A tryptophan in a loop, with a phenylalanine and a leucine from another loop nearby, marks this site on a SET domain-containing protein from Thiolapillus brandeum. An 88-residue helical minibinder is modelled against it. Nothing here was measured: all structures and effects on binding are computed predictions.

Target sequence: MHMDCMNPIFLTRDLAYRLDVRQSGIHGRGVFARQDFQTGDYIGTYWGTKAREVTPYTLHVQNEDGTLFLIEGRNLLRYINHSDDPNAEFDGIHLIARRCIVAGEEITFDYSAGEGISFTH

Starting binder: QIPLTEEDGVEILMIILFISNIYNMSPENPKLKKAIASFLSTFGDQKKEAIDFVNSLSEEIQEKIIEEMDVDKEFLEKLKEILKEINQ

Co-folded model of the target and the binder:
Amino acid sequence: MHMDCMNPIFLTRDLAYRLDVRQSGIHGRGVFARQDFQTGDYIGTYWGTKAREVTPYTLHVQNEDGTLFLIEGRNLLRYINHSDDPNAEFDGIHLIARRCIVAGEEITFDYSAGEGISFTH
Amino acid sequence: QIPLTEEDGVEILMIILFISNIYNMSPENPKLKKAIASFLSTFGDQKKEAIDFVNSLSEEIQEKIIEEMDVDKEFLEKLKEILKEINQ
Repeated sequence: MHMDCMNPIFLTRDLAYRLDVRQSGIHGRGVFARQDFQTGDYIGTYWGTKAREVTPYTLHVQNEDGTLFLIEGRNLLRYINHSDDPNAEFDGIHLIARRCIVAGEEITFDYSAGEGISFTH
Repeated sequence: QIPLTEEDGVEILMIILFISNIYNMSPENPKLKKAIASFLSTFGDQKKEAIDFVNSLSEEIQEKIIEEMDVDKEFLEKLKEILKEINQ
């Protein structure tokens, strides 16, 4: 699915209909599902400001021409915690369910996979 | 639904500038306009209100945002032309 063929959800207010940020049993705050997601379902889109250095909320994105973008997250997806056995993954800046996620479950991704967020804490 | 606010206008402008950054492209690239249009379509009936809030941001706020997003004022003015086209 090309970016121009979908309606990405960037805004925190729009993400909040399907996601909740609260204290995590993993670390600090985490992102939790408010609804069920099936394998392959689109969850939301990460966005932020351009960063020059890695922080806990930095996403590394590589364009097709090989240029590297460091993004300091600014919506609620910046709170997603790491797991070695995650239920979600990024396709570029778009978060996709890697397997079924039930309402109330914490959403995680593997920080080291592809264009991952740097792990801290 | 939930009414838009001035803070939403700040976030909307930052997202528009973010979209331009990840495409690493000029305002004339048709992919940029299409991506911005796709984002704005998520507002449904509030699309015009969203654009109006972006346009109502004070010059001081706009200058802080373009500095934070590492773009210049000329680029912002060209993006405003794109918003006019989309709002038609």

The binder's first helix lies across target F10, L11 and W47, and its N-terminal loop runs past target R13. Each mutant is built on the running best and compared with it. Residues belong to the binder unless marked as the target's.

The first swap is E11K. In the first helix, E11 rests against target L11 and W47 and hydrogen bonds to the backbone of target T12. The swap is predicted to be very harmful, and no reliable binding pose emerges. Lysine probably fails because it cannot accept a hydrogen bond as glutamate does.

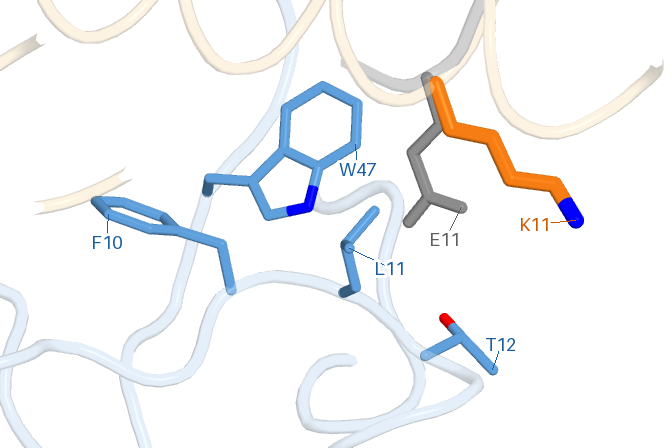
E11K overlaid on the earlier pose near target T12 and W47, with the old side chain gray, the new one orange and target residues blue. Only one of the repeated predictions is pictured each time, with dashes for its possible hydrogen bonds; the text goes by what most predictions agree on, which may be fewer bonds.

The next mutant pairs F18A with S38A. F18, in the first helix, nestles among target F10, W47, G48, I71 and I93, while S38, in the second, grazes target N7 and P8. A weaker binder is expected. A18 only brushes target W47 and G48, and A38 remains peripheral. Losing the ring's hydrophobic contact is the likelier cause, though a salt bridge from D70 to target K50 also disappears.

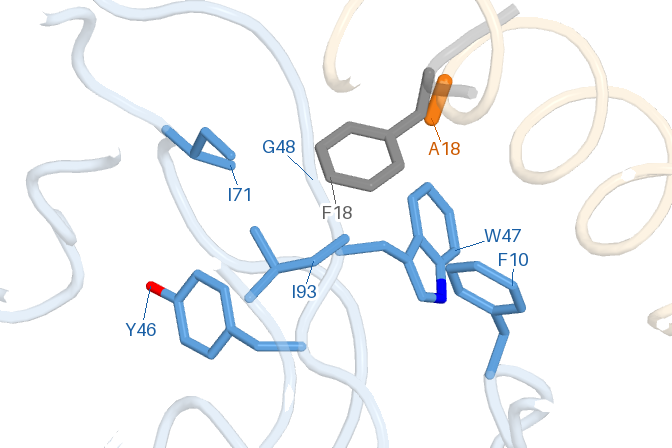
F18A among target F10, W47, I71 and I93.

E11R returns to the glutamate bonded to target T12. This is computed to be highly unfavorable, leaving no dependable pose. Two positive side chains have now failed here on their own, suggesting a need for an acceptor, a negative charge, or both.

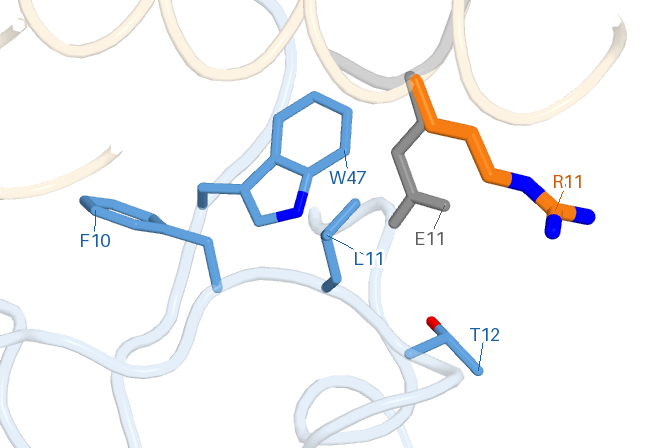
E11R overlaid on the earlier pose near target T12 and W47.

D8L, T42K, E68K and D70N come together. D8 skims target R13, T42 touches target N7, and E68 and D70 form salt bridges with target R74 and K50, respectively. The set is predicted to be very harmful, and its pose is uncertain. Removing three acids and adding two lysines near basic target residues plausibly spoils the charge match.

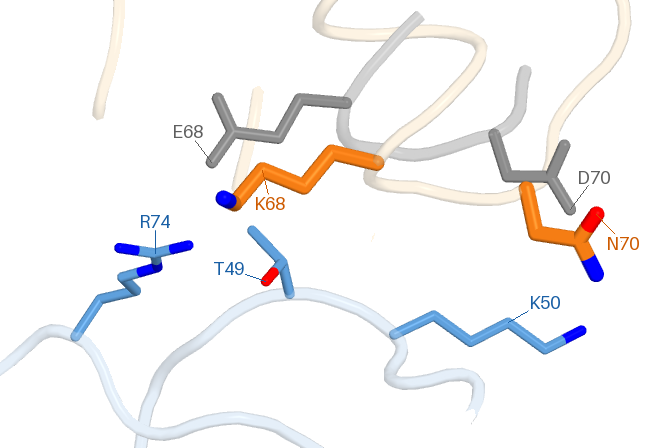
E68K and D70N near target T49, K50 and R74.

I2P changes an N-terminal loop residue whose backbone hydrogen bonds to target R13. This mutant is expected to be a much stronger binder and becomes the running best. P2 keeps the bond, while the first helix rearranges its contacts: D8 and I12 gain target L11, E11 packs against target T12, and I15 and F18 lose target F10. Proline restricts backbone motion, so it may hold the loop in a useful shape.

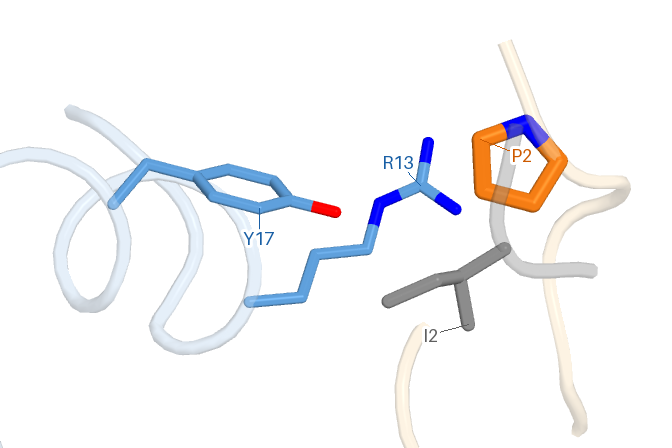
I2P beside target R13 and Y17.

With P2 in place, D8Q is joined by I22F. D8 now touches target L11 and forms a salt bridge with target R13, and I22 leans on target F69. The pair is computed to be unfavorable. F22 reaches target V61, F69 and I71, but Q8 hardly meets target R13, and P2 loses its hydrogen bond. The weakened hold on the arginine may outweigh the extra packing.

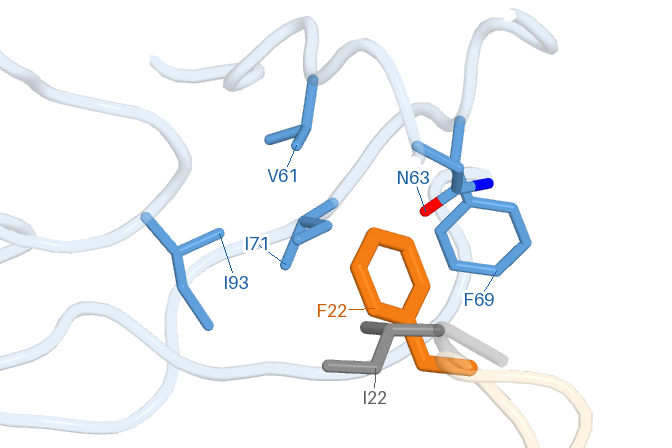
I22F near target V61, F69 and I71.

Next come D8Y, E11Y, I12M and S38Y. The first three positions all touch target L11, with D8 also bonded to target R13 and E11 to target T12; S38 grazes target M6. The mutant is expected to be a far weaker binder, with no trustworthy pose. Losing E11 could suffice, although three new tyrosines may also crowd the interface.

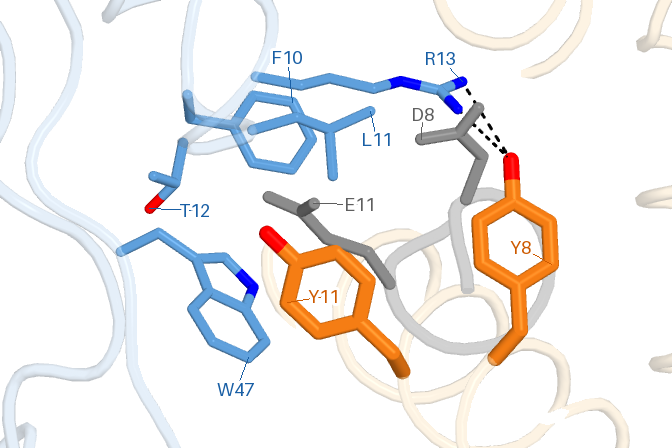
E11Y and D8Y near target L11, T12 and R13.

Another mutant combines P3W, D8W, I15K and F18L. P3, through its backbone, and D8 both engage target R13; I15 contacts target I9 and W47; F18 sits against target W47, G48, I71 and I93. The combination is predicted to be very harmful, and no convincing pose is found. Burying lysine in a hydrophobic patch is one plausible cost among several.

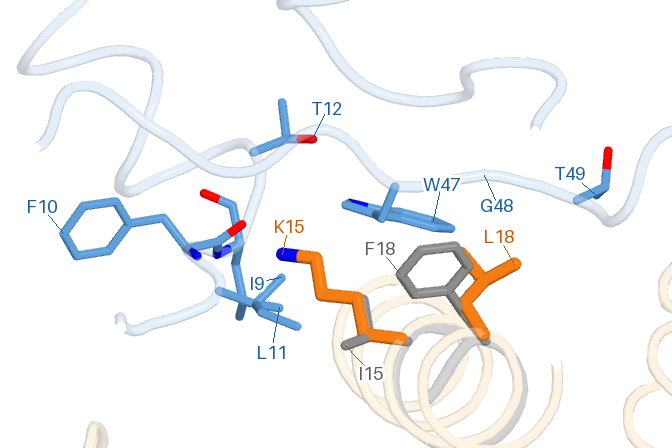
F18L and I15K overlaid on the earlier pose near target I9, F10 and W47.

F43Q is paired with N55K. F43, in the second helix, touches target L11, whereas N55, in the third, has no lasting target contact. The result is computed to be highly unfavorable. The binder shifts, neither new residue holds the target, and I15 and I19 lose target I9. These contacts do not reveal which swap is responsible.

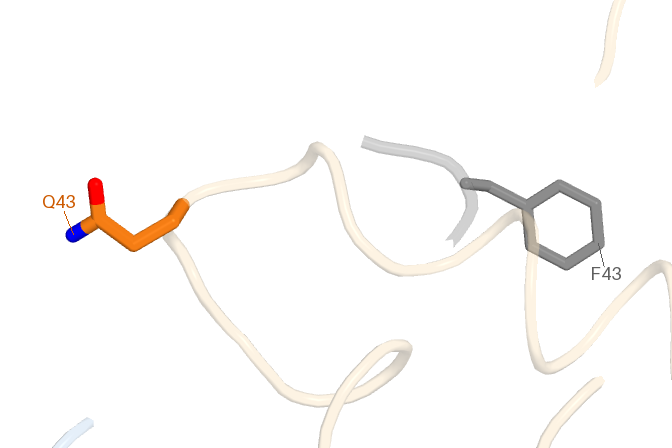
F43Q with the old binder overlaid on the new pose, and no target residue close enough to draw.

P2S, I12V, N21L and M69F follow. P2 bonds to target R13, I12 touches target L11, N21 meets target F69, and M69 skims target G48 and T49. Together they are predicted to be harmless but no real help, so the running best stands. In a shifted pose, S2 keeps the backbone bond, L21 adds target K50 and F69 packs more fully, while V12 nearly loses target L11. Gains and losses may cancel.

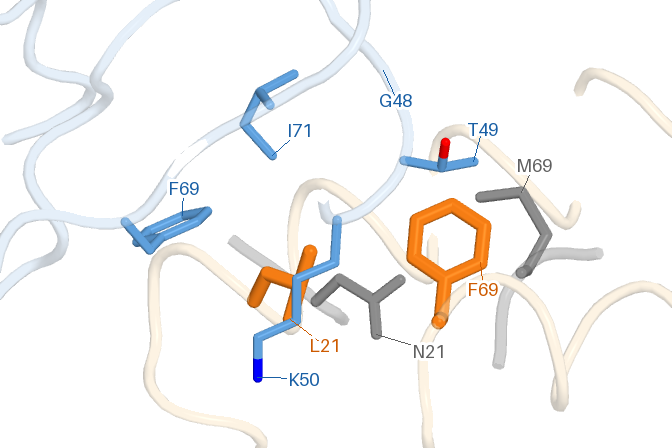
N21L and M69F near target G48, T49, K50 and F69.

F43Q appears again, now with E68Q. F43 lies against target L11, and E68, in the fourth helix, forms a salt bridge with target R74. The pair is predicted to be helpful and joins P2 in the running best. Q43 hydrogen bonds to target D14 and Q68 to target R74, and a shift returns I15 and F18 to target F10. The new polar contact and restored packing may both contribute. Given the mutant with N55K, the value of Q43 seems to depend on its context.

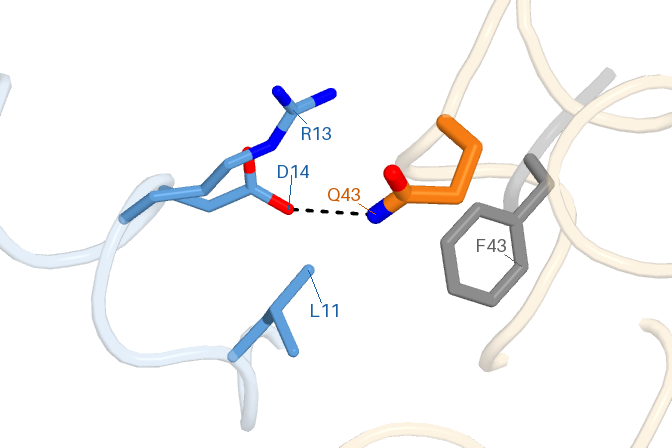
F43Q near target L11, R13 and D14.

Q1M and V54I alter the N-terminal residue, which touches target Y17, and a third-helix residue with no consistent target contact. This mutant is expected to be a weaker binder. Yet M1 adds target R13, I54 stays clear, and Q43 and D70 gain polar contacts. The contacts leave the decline unexplained.

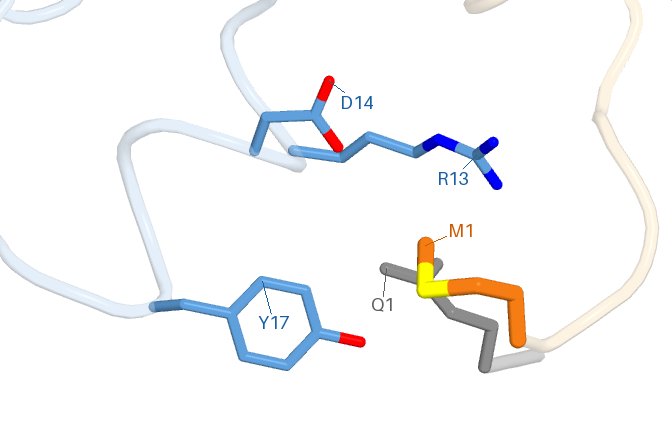
Q1M beside target R13, D14 and Y17.

E11N and F18W change the glutamate bonded to both the backbone and side chain of target T12, and the ring amid target F10, W47, I71 and I93. They are computed to be highly unfavorable. W18 keeps the ring's contacts and adds a hydrogen bond to the backbone of target G48, but N11 retains only target W47. Asparagine, shorter and neutral, is the likelier culprit.

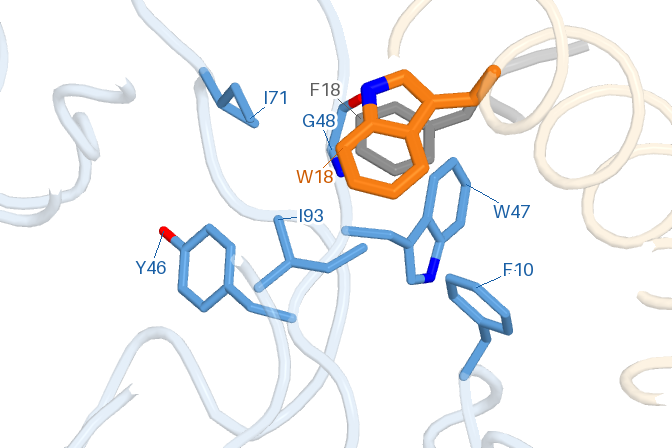
F18W among target F10, W47, G48 and I93.

I15R comes with M69R. I15 fits against target F10, L11 and W47, and M69 against target T49. A far weaker binder is expected, and the pose becomes unreliable. As with lysine earlier, a charge at position 15 probably suits its nonpolar neighbors poorly, though neither swap there was made alone.

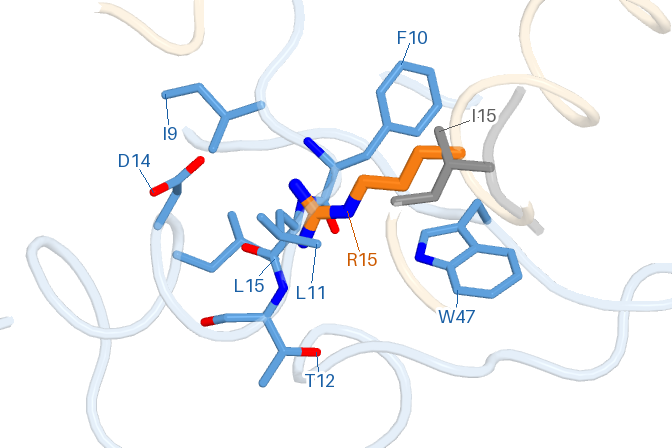
I15R overlaid on the earlier pose near target F10, L11 and W47.

I22L, S38N, S41N and Q68E are made together. I22 touches target F69, S38 brushes target M6, N7 and P8, and S41 and Q68 hydrogen bond to target N7 and R74, respectively. The set is computed to be favorable and becomes the running best. L22 adds target I93, N38 hydrogen bonds to the backbone of target M3, D4 and M6, and the restored E68 regains its salt bridge, while N41 scarcely reaches target N7. An amide can both donate and accept hydrogen bonds, which may suit exposed backbone, but the credit cannot be divided.

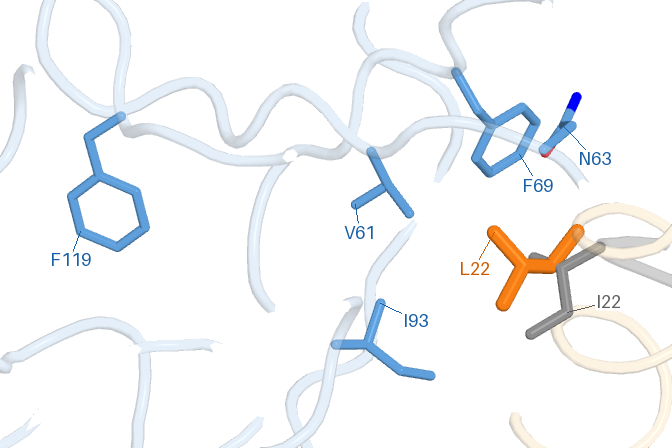
I22L near target V61, F69 and I93.

F18L and Q46F replace the ring contacting target F10, W47, I71 and I93 and a loop glutamine hydrogen bonded to target R13. The pair is predicted to be very harmful, with no credible pose. Leucine may underfill the hydrophobic patch, and phenylalanine cannot replace glutamine's hydrogen bond.

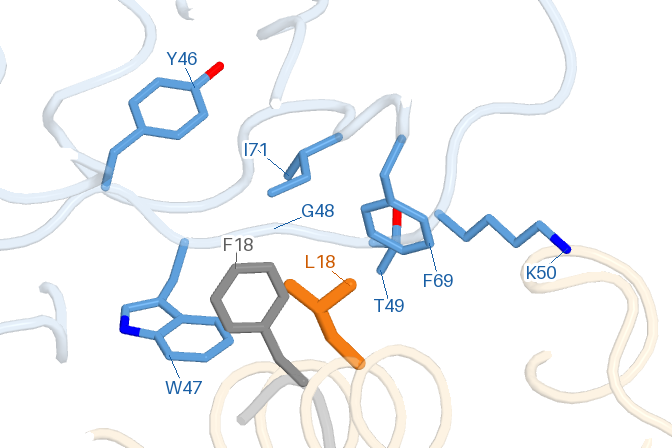
F18L near target W47, G48 and I71.

The best design overall carries I2P, F43Q, I22L, S38N and S41N. It is expected to be a much stronger binder than the start, with a confidently modelled interface.

Final binder: QPPLTEEDGVEILMIILFISNLYNMSPENPKLKKAIANFLNTQGDQKKEAIDFVNSLSEEIQEKIIEEMDVDKEFLEKLKEILKEINQ

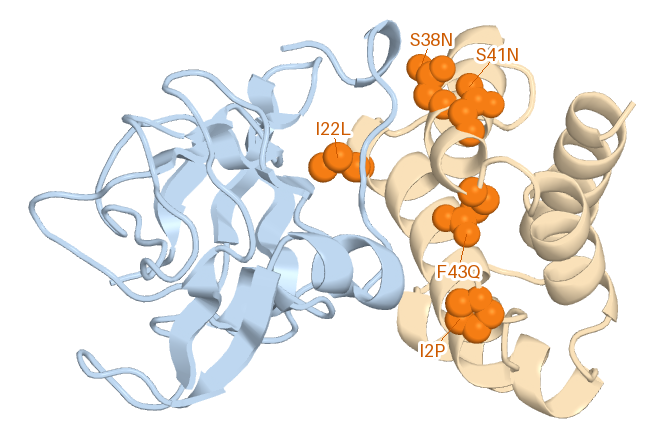
The final complex, with the target pale blue, the binder pale orange and side chains that differ from the start as orange spheres.

For this target, the predictions favor a nonpolar first-helix face, with I15, F18 and L22 covering target F10, L11, W47, F69, I71 and I93, alongside E11 bonded to target T12. Around that core they favor P2, D8 and Q46 at target R13, amides at positions 38 and 43 for the target's N-terminal backbone and D14, and E68 opposite target R74. Single swaps support only P2 and E11; the rest is inferred from combinations and contacts. The predictions argue against positive charge at positions 11 and 15, shrinking F18, and trading away polar contacts with target R13 for added bulk.